How does a small helical binder hold a surface that is part helix and part loop, with greasy side chains lying among charged ones? Nonpolar groups need covering, while charges and exposed backbone need partners or water. This is the problem posed by our target, a HIT family protein from Mycobacteriales.

The target: MVRWAMTVVVDNTNVVRAGVPSSLDSGCPACGFSLWLPIAELSVSRVGLYDDARFPGRVIVSAIEHFDHLDDVEPSYLAQFMVDVQRVSSALRSLGDVERTNMAILGNRDAHVHAHVFPRRLDDANAGRAPWDQAPPHTKLSPETRNRICSEIRYALLG

The starting minibinder, 91 residues long: MRRFERDFLRQLAVVQSALHAAVQRLEAVRERKRRGDPAAAAEEEALEAEIDELVRRESDLFDDANAKLDAYEAFGGGSDEEFEEYLRRNQ

Predicted complex (target, then binder):
Amino acid sequence: MVRWAMTVVVDNTNVVRAGVPSSLDSGCPACGFSLWLPIAELSVSRVGLYDDARFPGRVIVSAIEHFDHLDDVEPSYLAQFMVDVQRVSSALRSLGDVERTNMAILGNRDAHVHAHVFPRRLDDANAGRAPWDQAPPHTKLSPETRNRICSEIRYALLG
Amino acid sequence: MRRFERDFLRQLAVVQSALHAAVQRLEAVRERKRRGDPAAAAEEEALEAEIDELVRRESDLFDDANAKLDAYEAFGGGSDEEFEEYLRRNQ
């Protein structure tokens, strides 16, 4: 029996269904890539919270299908993936205290195609610089902040 | 669909609607705070506390629903009335 999991599924009609049984918990069957804390499933991607108190609300947008490299992705799939990234950026900017977002598609440690999306605030320790430039040491989110910001992002994705 | 699942989905919809509305209000309050409204900081704090409580209620609903799924599997399936009697006897 499939257990109820808290997630948001955004379909072509922008209808969101929370509490739907989901495969978000089962990582990629090809490489095992998985999200630490799932937030939502979009058109071709899954969104999860990244544990980084330096940029509260930093997320990963991960392609549902496995691709090792961005240039392996079929162009129409890639276009939809970037629309998903755009939706996440818009949700983060709607939080009310986010001035800008930054994005990075890397893959040095995890080859599964994914994008980091960083919410940037005026009071960032390294404000005005790239997320990795003169950033303070990594610190983890408190459980309360983690849970609240997941909810904020999830419901911001609803519009 | 079993009655306990319908009850769960009904209660979940109420909590999630309240969360959606609270998040939208929080977004607006943070925008006001950024523009220098002196009342916004206290409103932000209150909304954050409201969201924390709603998140806790949401989590409890999922935990309860999944515990009932486990109990239903252990019960072996049956009518809603039979399962509900099973739950009462195994409190």

All structures and outcomes here come from computational prediction, not measurement, and real binding may differ. Each mutant is made from, and compared with, the best design so far, which we call the working design.

Problem: In the binder's first helix, Leu9 rests on target Trp4, Val23 on target Glu152 and Tyr155, and Arg30 on target Gly96 while pairing with Glu152. Is L9W/V23S/R30W bad news for binding?

Solution: Yes, predicted binding suffers badly, and no reliable pose emerges. Losing a salt bridge, shrinking a nonpolar contact and adding bulky rings could each contribute.

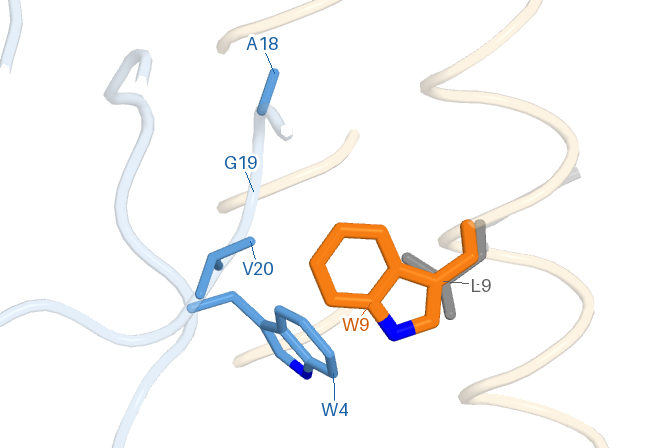
L9W, laid over the earlier pose, near target Trp4, Ala18 and Val20, with the old side chain gray, the new one orange and target residues blue. Here and below, any dashes link polar atoms that lie close in one sampled model; the text follows the consensus of the predictions, so the two can differ.

Problem: Binder Leu12 has no lasting target contact, while Glu58, in the second helix, touches target Met6 and hydrogen-bonds to Tyr155. After L12K/E58D, how well does this binder bind?

Solution: Probably far less well, since the model cannot place it with confidence. The shorter aspartate may fall short of Tyr155, though the new lysine could also be responsible.

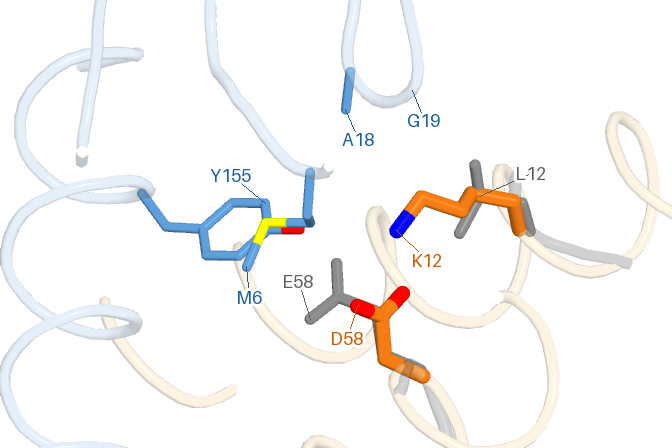
L12K/E58D, laid over the earlier pose, near target Met6, Ala18 and Tyr155.

Problem: Binder Glu5 grazes target Trp4, Leu26 lies against target Glu152, and Asp52 forms a salt bridge with target Arg148. Does E5I/L26D/D52E tend to improve or spoil binding?

Solution: It is predicted to spoil it severely, leaving the pose uncertain. One suspect is Asp26, which would bring a negative charge up to Glu152.

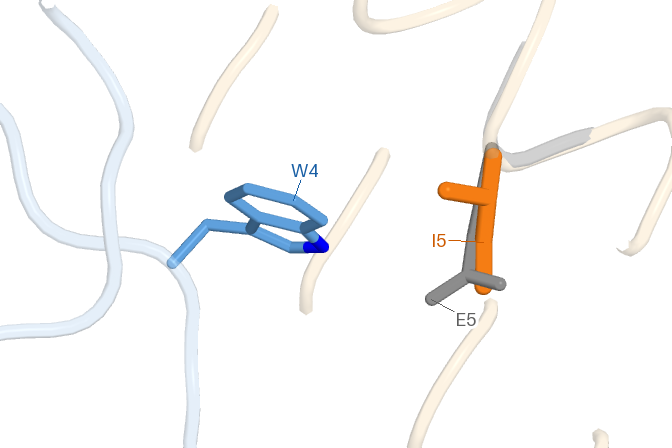
E5I, laid over the earlier pose, beside target Trp4.

Problem: Binder Gln16 lies on target Tyr155 and hydrogen-bonds to it, and Leu69 touches target Met1 and Trp4. What would you expect Q16F/L69W to do to binding strength?

Solution: Probably weaken it greatly, with no dependable pose. Phenylalanine cannot make glutamine's hydrogen bond, and either ring may be too large.

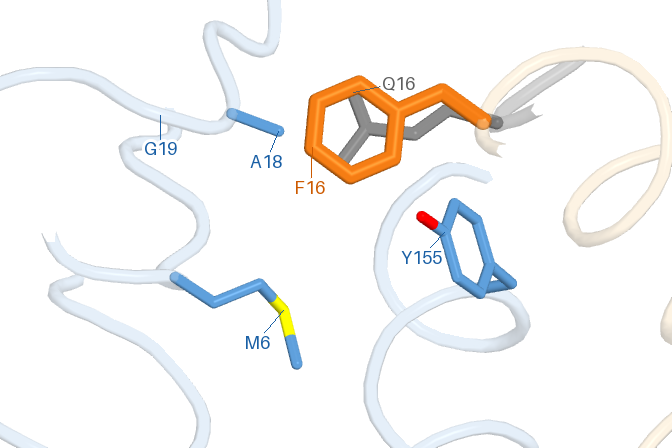
Q16F, laid over the earlier pose, near target Met6 and Tyr155.

Problem: Binder Asn66 sits against target Arg3 and Trp4 and hydrogen-bonds to the Trp4 backbone. Is N66W bad news?

Solution: Yes, predicted binding falls sharply and the pose becomes unreliable. This time a single mutation is responsible. A small amide probably suits the exposed backbone in a way that a bulky indole cannot.

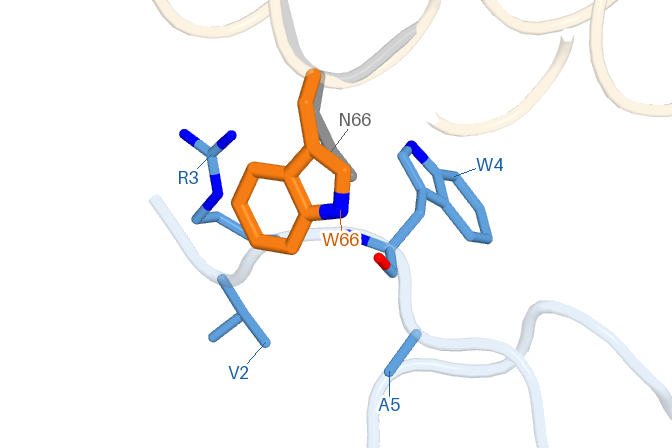
N66W, laid over the earlier pose, beside target Arg3, Trp4 and Ala5.

Problem: Binder Phe8 leans on target Trp4, and Glu58 spans target Met6 and Tyr155. How well does F8Y/E58W bind?

Solution: Probably much less well, and no convincing complex forms in the model. Tryptophan may crowd the glutamate's space, or the tyrosine hydroxyl may lack a partner.

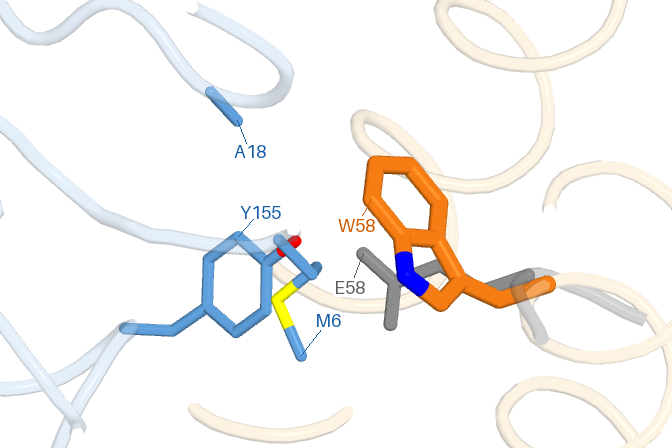
E58W, laid over the earlier pose, near target Met6 and Tyr155.

Problem: Binder Leu12 has no steady partner, Arg34 hydrogen-bonds to the backbone of target Gly96, and Leu69 meets target Met1 and Trp4. Does L12N/R34I/L69M improve or spoil binding?

Solution: The prediction is that it spoils it badly, with no trustworthy placement. Isoleucine cannot donate arginine's hydrogen bond, and asparagine is a poor helix former, so either might matter. We still hold the starting design.

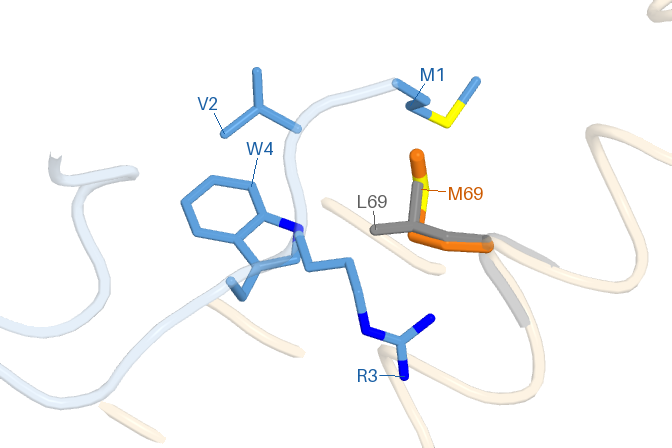
L69M, laid over the earlier pose, near target Met1 and Trp4.

Problem: Binder Leu19, in the first helix, rests against target Tyr155. What, if anything, should L19G do to binding?

Solution: It is predicted to strengthen it, and this becomes the working design. Gly19 hardly reaches Tyr155, but binder His20 gains a hydrogen bond to that residue's backbone and contact with target Gly159. Binder Gln16 trades packing on Tyr155 for target Leu158, and Gln24 loses its bond to Gly159. Perhaps the vacancy lets the helix settle differently, although the contacts do not clearly explain the gain.

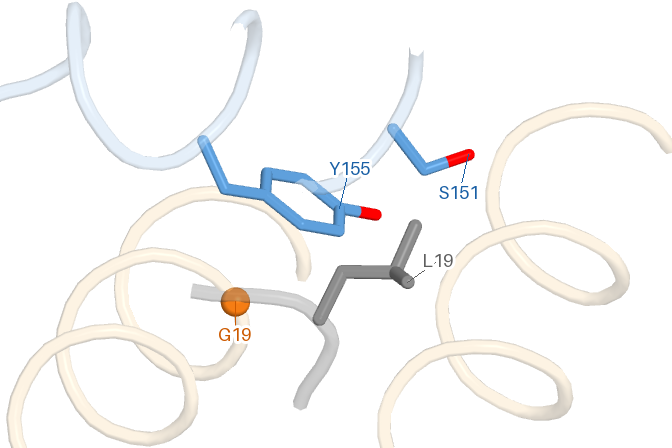
L19G beside target Ser151 and Tyr155.

Problem: Binder His20 now bonds to the backbone of target Tyr155 and touches Leu158 and Gly159, while Glu27 lies on target Ser94 and Gly96. Is H20R/E27I bad news?

Solution: Yes, predicted binding suffers greatly. Arg20 keeps the packing but loses the hydrogen bond, Ile27 reaches only Ser94, and binder Leu26 and Leu54 leave target Glu152 and Tyr155, respectively. The new side chains seem to seat the helices less snugly.

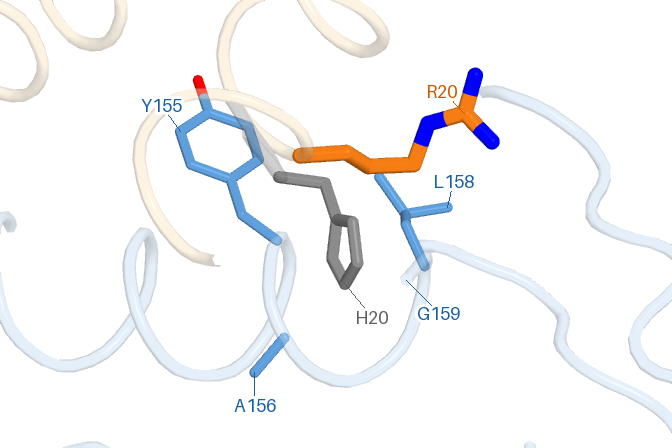
H20R near target Tyr155, Leu158 and Gly159.

Problem: Binder Glu31 brushes target Gly96, and Asp70 forms a salt bridge with target Arg3. After E31R/D70Y, how well does the binder bind?

Solution: Better than before, the model predicts, and we keep both mutations. Arg31 hydrogen-bonds to the backbone of target Arg93. Tyr70 gives up the salt bridge and covers target Met1, which binder Arg2, Leu69 and Tyr72 release. Arginine can donate to a backbone carbonyl and rings suit methionine, so either change may help.

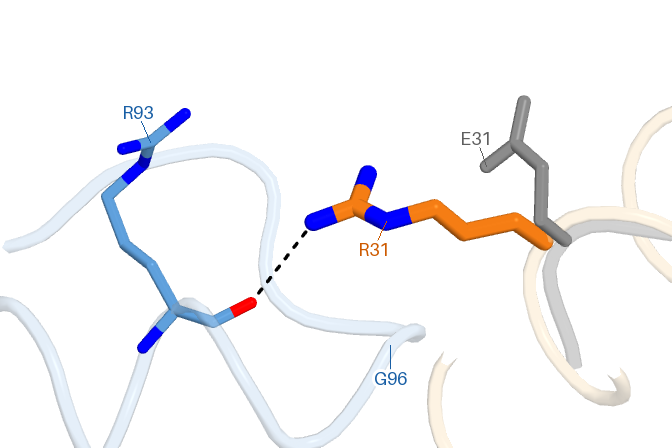
E31R near target Arg93 and Gly96.

Problem: Binder Leu9 now skims target Ala18, Glu48 pairs with target Arg148 close to the like charge of Glu152, and Glu73 touches target Met1. Does L9Y/E48P/E73A improve or spoil binding?

Solution: It is expected to spoil it by a wide margin. Tyr9 only grazes target Arg17, Ala73 has no steady contact, and Pro48 touches Arg148 without a salt bridge. Binder Asn66 also loses its bond to target Trp4. Proline may distort the second helix, though it is not tested alone.

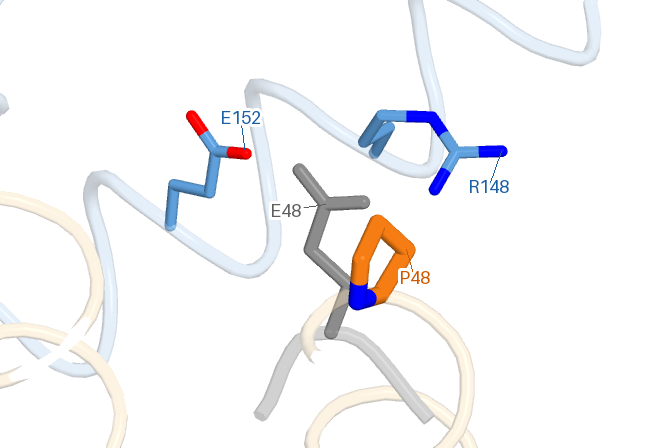
E48P near target Arg148 and Glu152.

Problem: Binder Gly19 scarcely meets target Tyr155, Glu27 lies on target Ser94 and Gly96, and Phe62 covers target Trp4, Ala5 and Met6. What would you expect from G19L/E27M/F62I?

Solution: Stronger predicted binding, so this mutant becomes the working design. Leu19 again rests on Tyr155, Met27 reaches target Ser94, Leu95 and Ala156, and Ile62 keeps Trp4 and Met6. Binder Arg30 gains a salt bridge to target Asp97, though binder Glu44 now nears that same acid. Flexible, nonpolar methionine plausibly suits its patch. Notice that the earlier glycine is undone: its benefit may depend on context, or the other mutations may outweigh its loss.

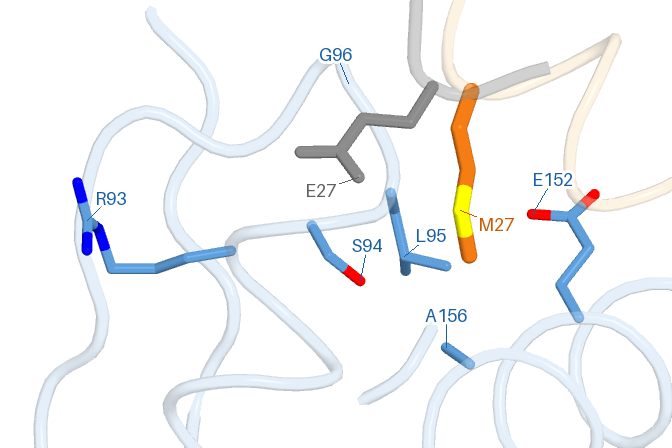
E27M near target Ser94, Leu95 and Ala156.

Problem: Binder Leu19, Leu26 and Tyr70 lie on target Tyr155, Glu152 and Met1, respectively. Is L19K/L26I/Y70F bad news?

Solution: Yes, predicted binding suffers, and the pose shifts. Lys19 meets target Ser151 instead, Ile26 only brushes Glu152, and Phe70 lets go of Met1. Binder Phe8 also leaves target Trp4. Binder Gln24 picks up Tyr155, but apparently this cannot offset the looser packing.

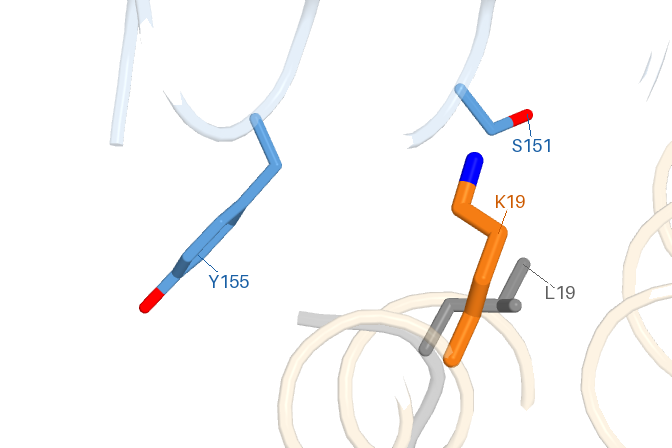
L19K beside target Ser151 and Tyr155.

Problem: Binder Arg34 now forms a salt bridge with target Glu99, and Glu58 touches target Met6. How well does R34Y/E58L bind?

Solution: Probably far less well. Tyr34 hydrogen-bonds to Glu99 and touches target Leu122, while Leu58 stays on Met6. The lost charge pair may matter, but these contacts hardly explain so large a drop. Every replacement of Glu58 has fared badly, though always alongside another mutation.

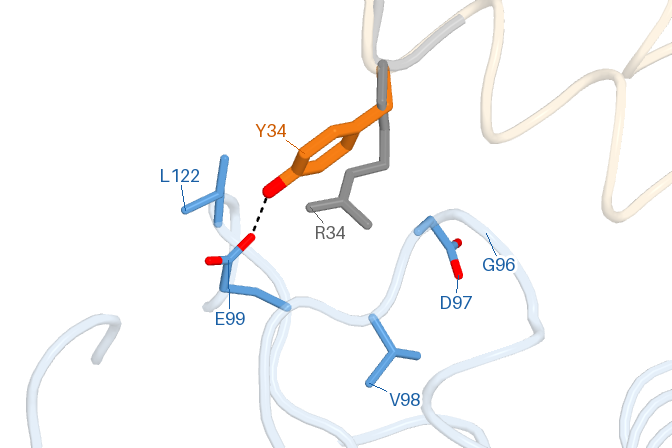
R34Y near target Asp97, Glu99 and Leu122.

Problem: Binder His20 touches target Tyr155 and bonds to the Gly159 backbone, and Leu69 rests on target Trp4. Binder Arg30 pairs with target Asp97 and Glu152 and bonds to the Leu95 backbone. Does H20Y/R30K/L69M improve or spoil binding?

Solution: It tends to spoil it, by prediction. Tyr20 preserves the histidine's contacts, and Lys30 keeps the salt bridges but loses the backbone bond. Met69 only skims target Val2 and Trp4. Arginine's broader head and leucine's closer fit may both be missed.

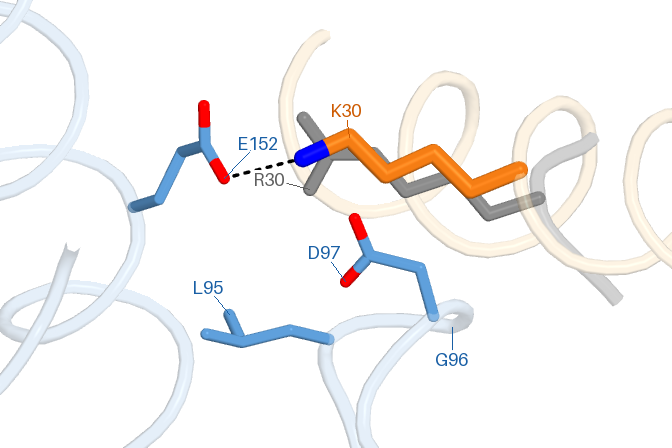
R30K near target Leu95, Asp97 and Glu152.

Problem: Binder Leu26 lies against target Glu152, and Met27 against target Ser94, Leu95 and Ala156. What should L26R/M27E do to binding?

Solution: Probably weaken it drastically, as no credible pose remains. Arginine might have paired with Glu152, yet charging these neighboring positions may disrupt nonpolar packing. Glu27 was tolerated earlier, which casts suspicion on Arg26 or the combination.

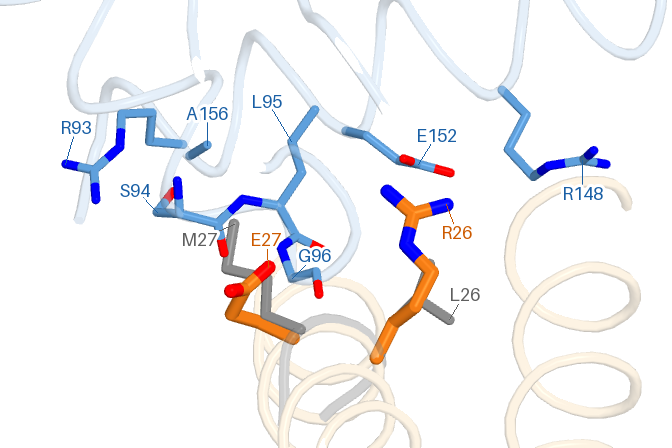
L26R/M27E, laid over the earlier pose, near target Leu95, Glu152 and Ala156.

The best design is therefore the one reached with G19L/E27M/F62I. It differs from the start by E27M/E31R/F62I/D70Y, has a confidently modelled interface, and is predicted to bind far better.

Its sequence: MRRFERDFLRQLAVVQSALHAAVQRLMAVRRRKRRGDPAAAAEEEALEAEIDELVRRESDLIDDANAKLYAYEAFGGGSDEEFEEYLRRNQ

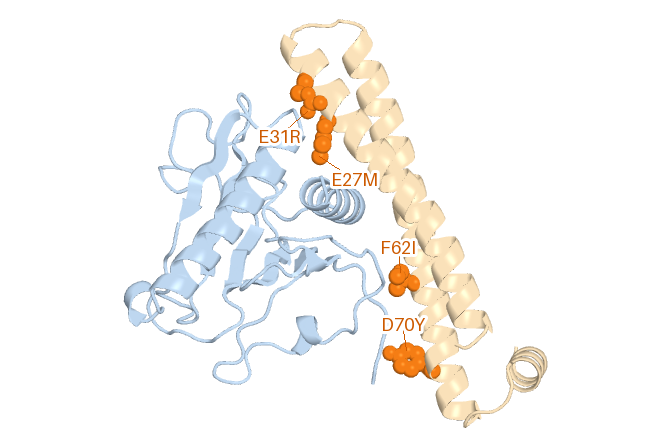
The final complex, with the target pale blue, the binder pale orange and side chains that differ from the start as orange spheres.

So what does this target want? Most mutations came in groups, so the preferences are largely inferred. The predictions favor nonpolar cover for the target's N-terminal loop: binder Phe8, Leu9, Ile62 and Leu69 around Trp4, and Tyr70 on Met1. They also favor a small amide, Asn66, on the Trp4 backbone, with Glu58 retained beside Met6. Along the target's C-terminal helix, they favor binder His20, Val23 and Leu26 over Tyr155 and Glu152, with Met27 reaching Leu95 and Ala156. Binder position 19 accommodates leucine or glycine, depending on context.

Among charges, the predictions favor binder Arg30 facing target Asp97 and Glu152, Arg34 facing Glu99, and Glu48 and Asp52 near Arg148. Binder Arg31 is retained, though it is not among the final contacts. The predictions argue most directly against tryptophan at binder position 66, and more tentatively against a charge at 26, proline at 48, and giving up the arginines at 30 and 34.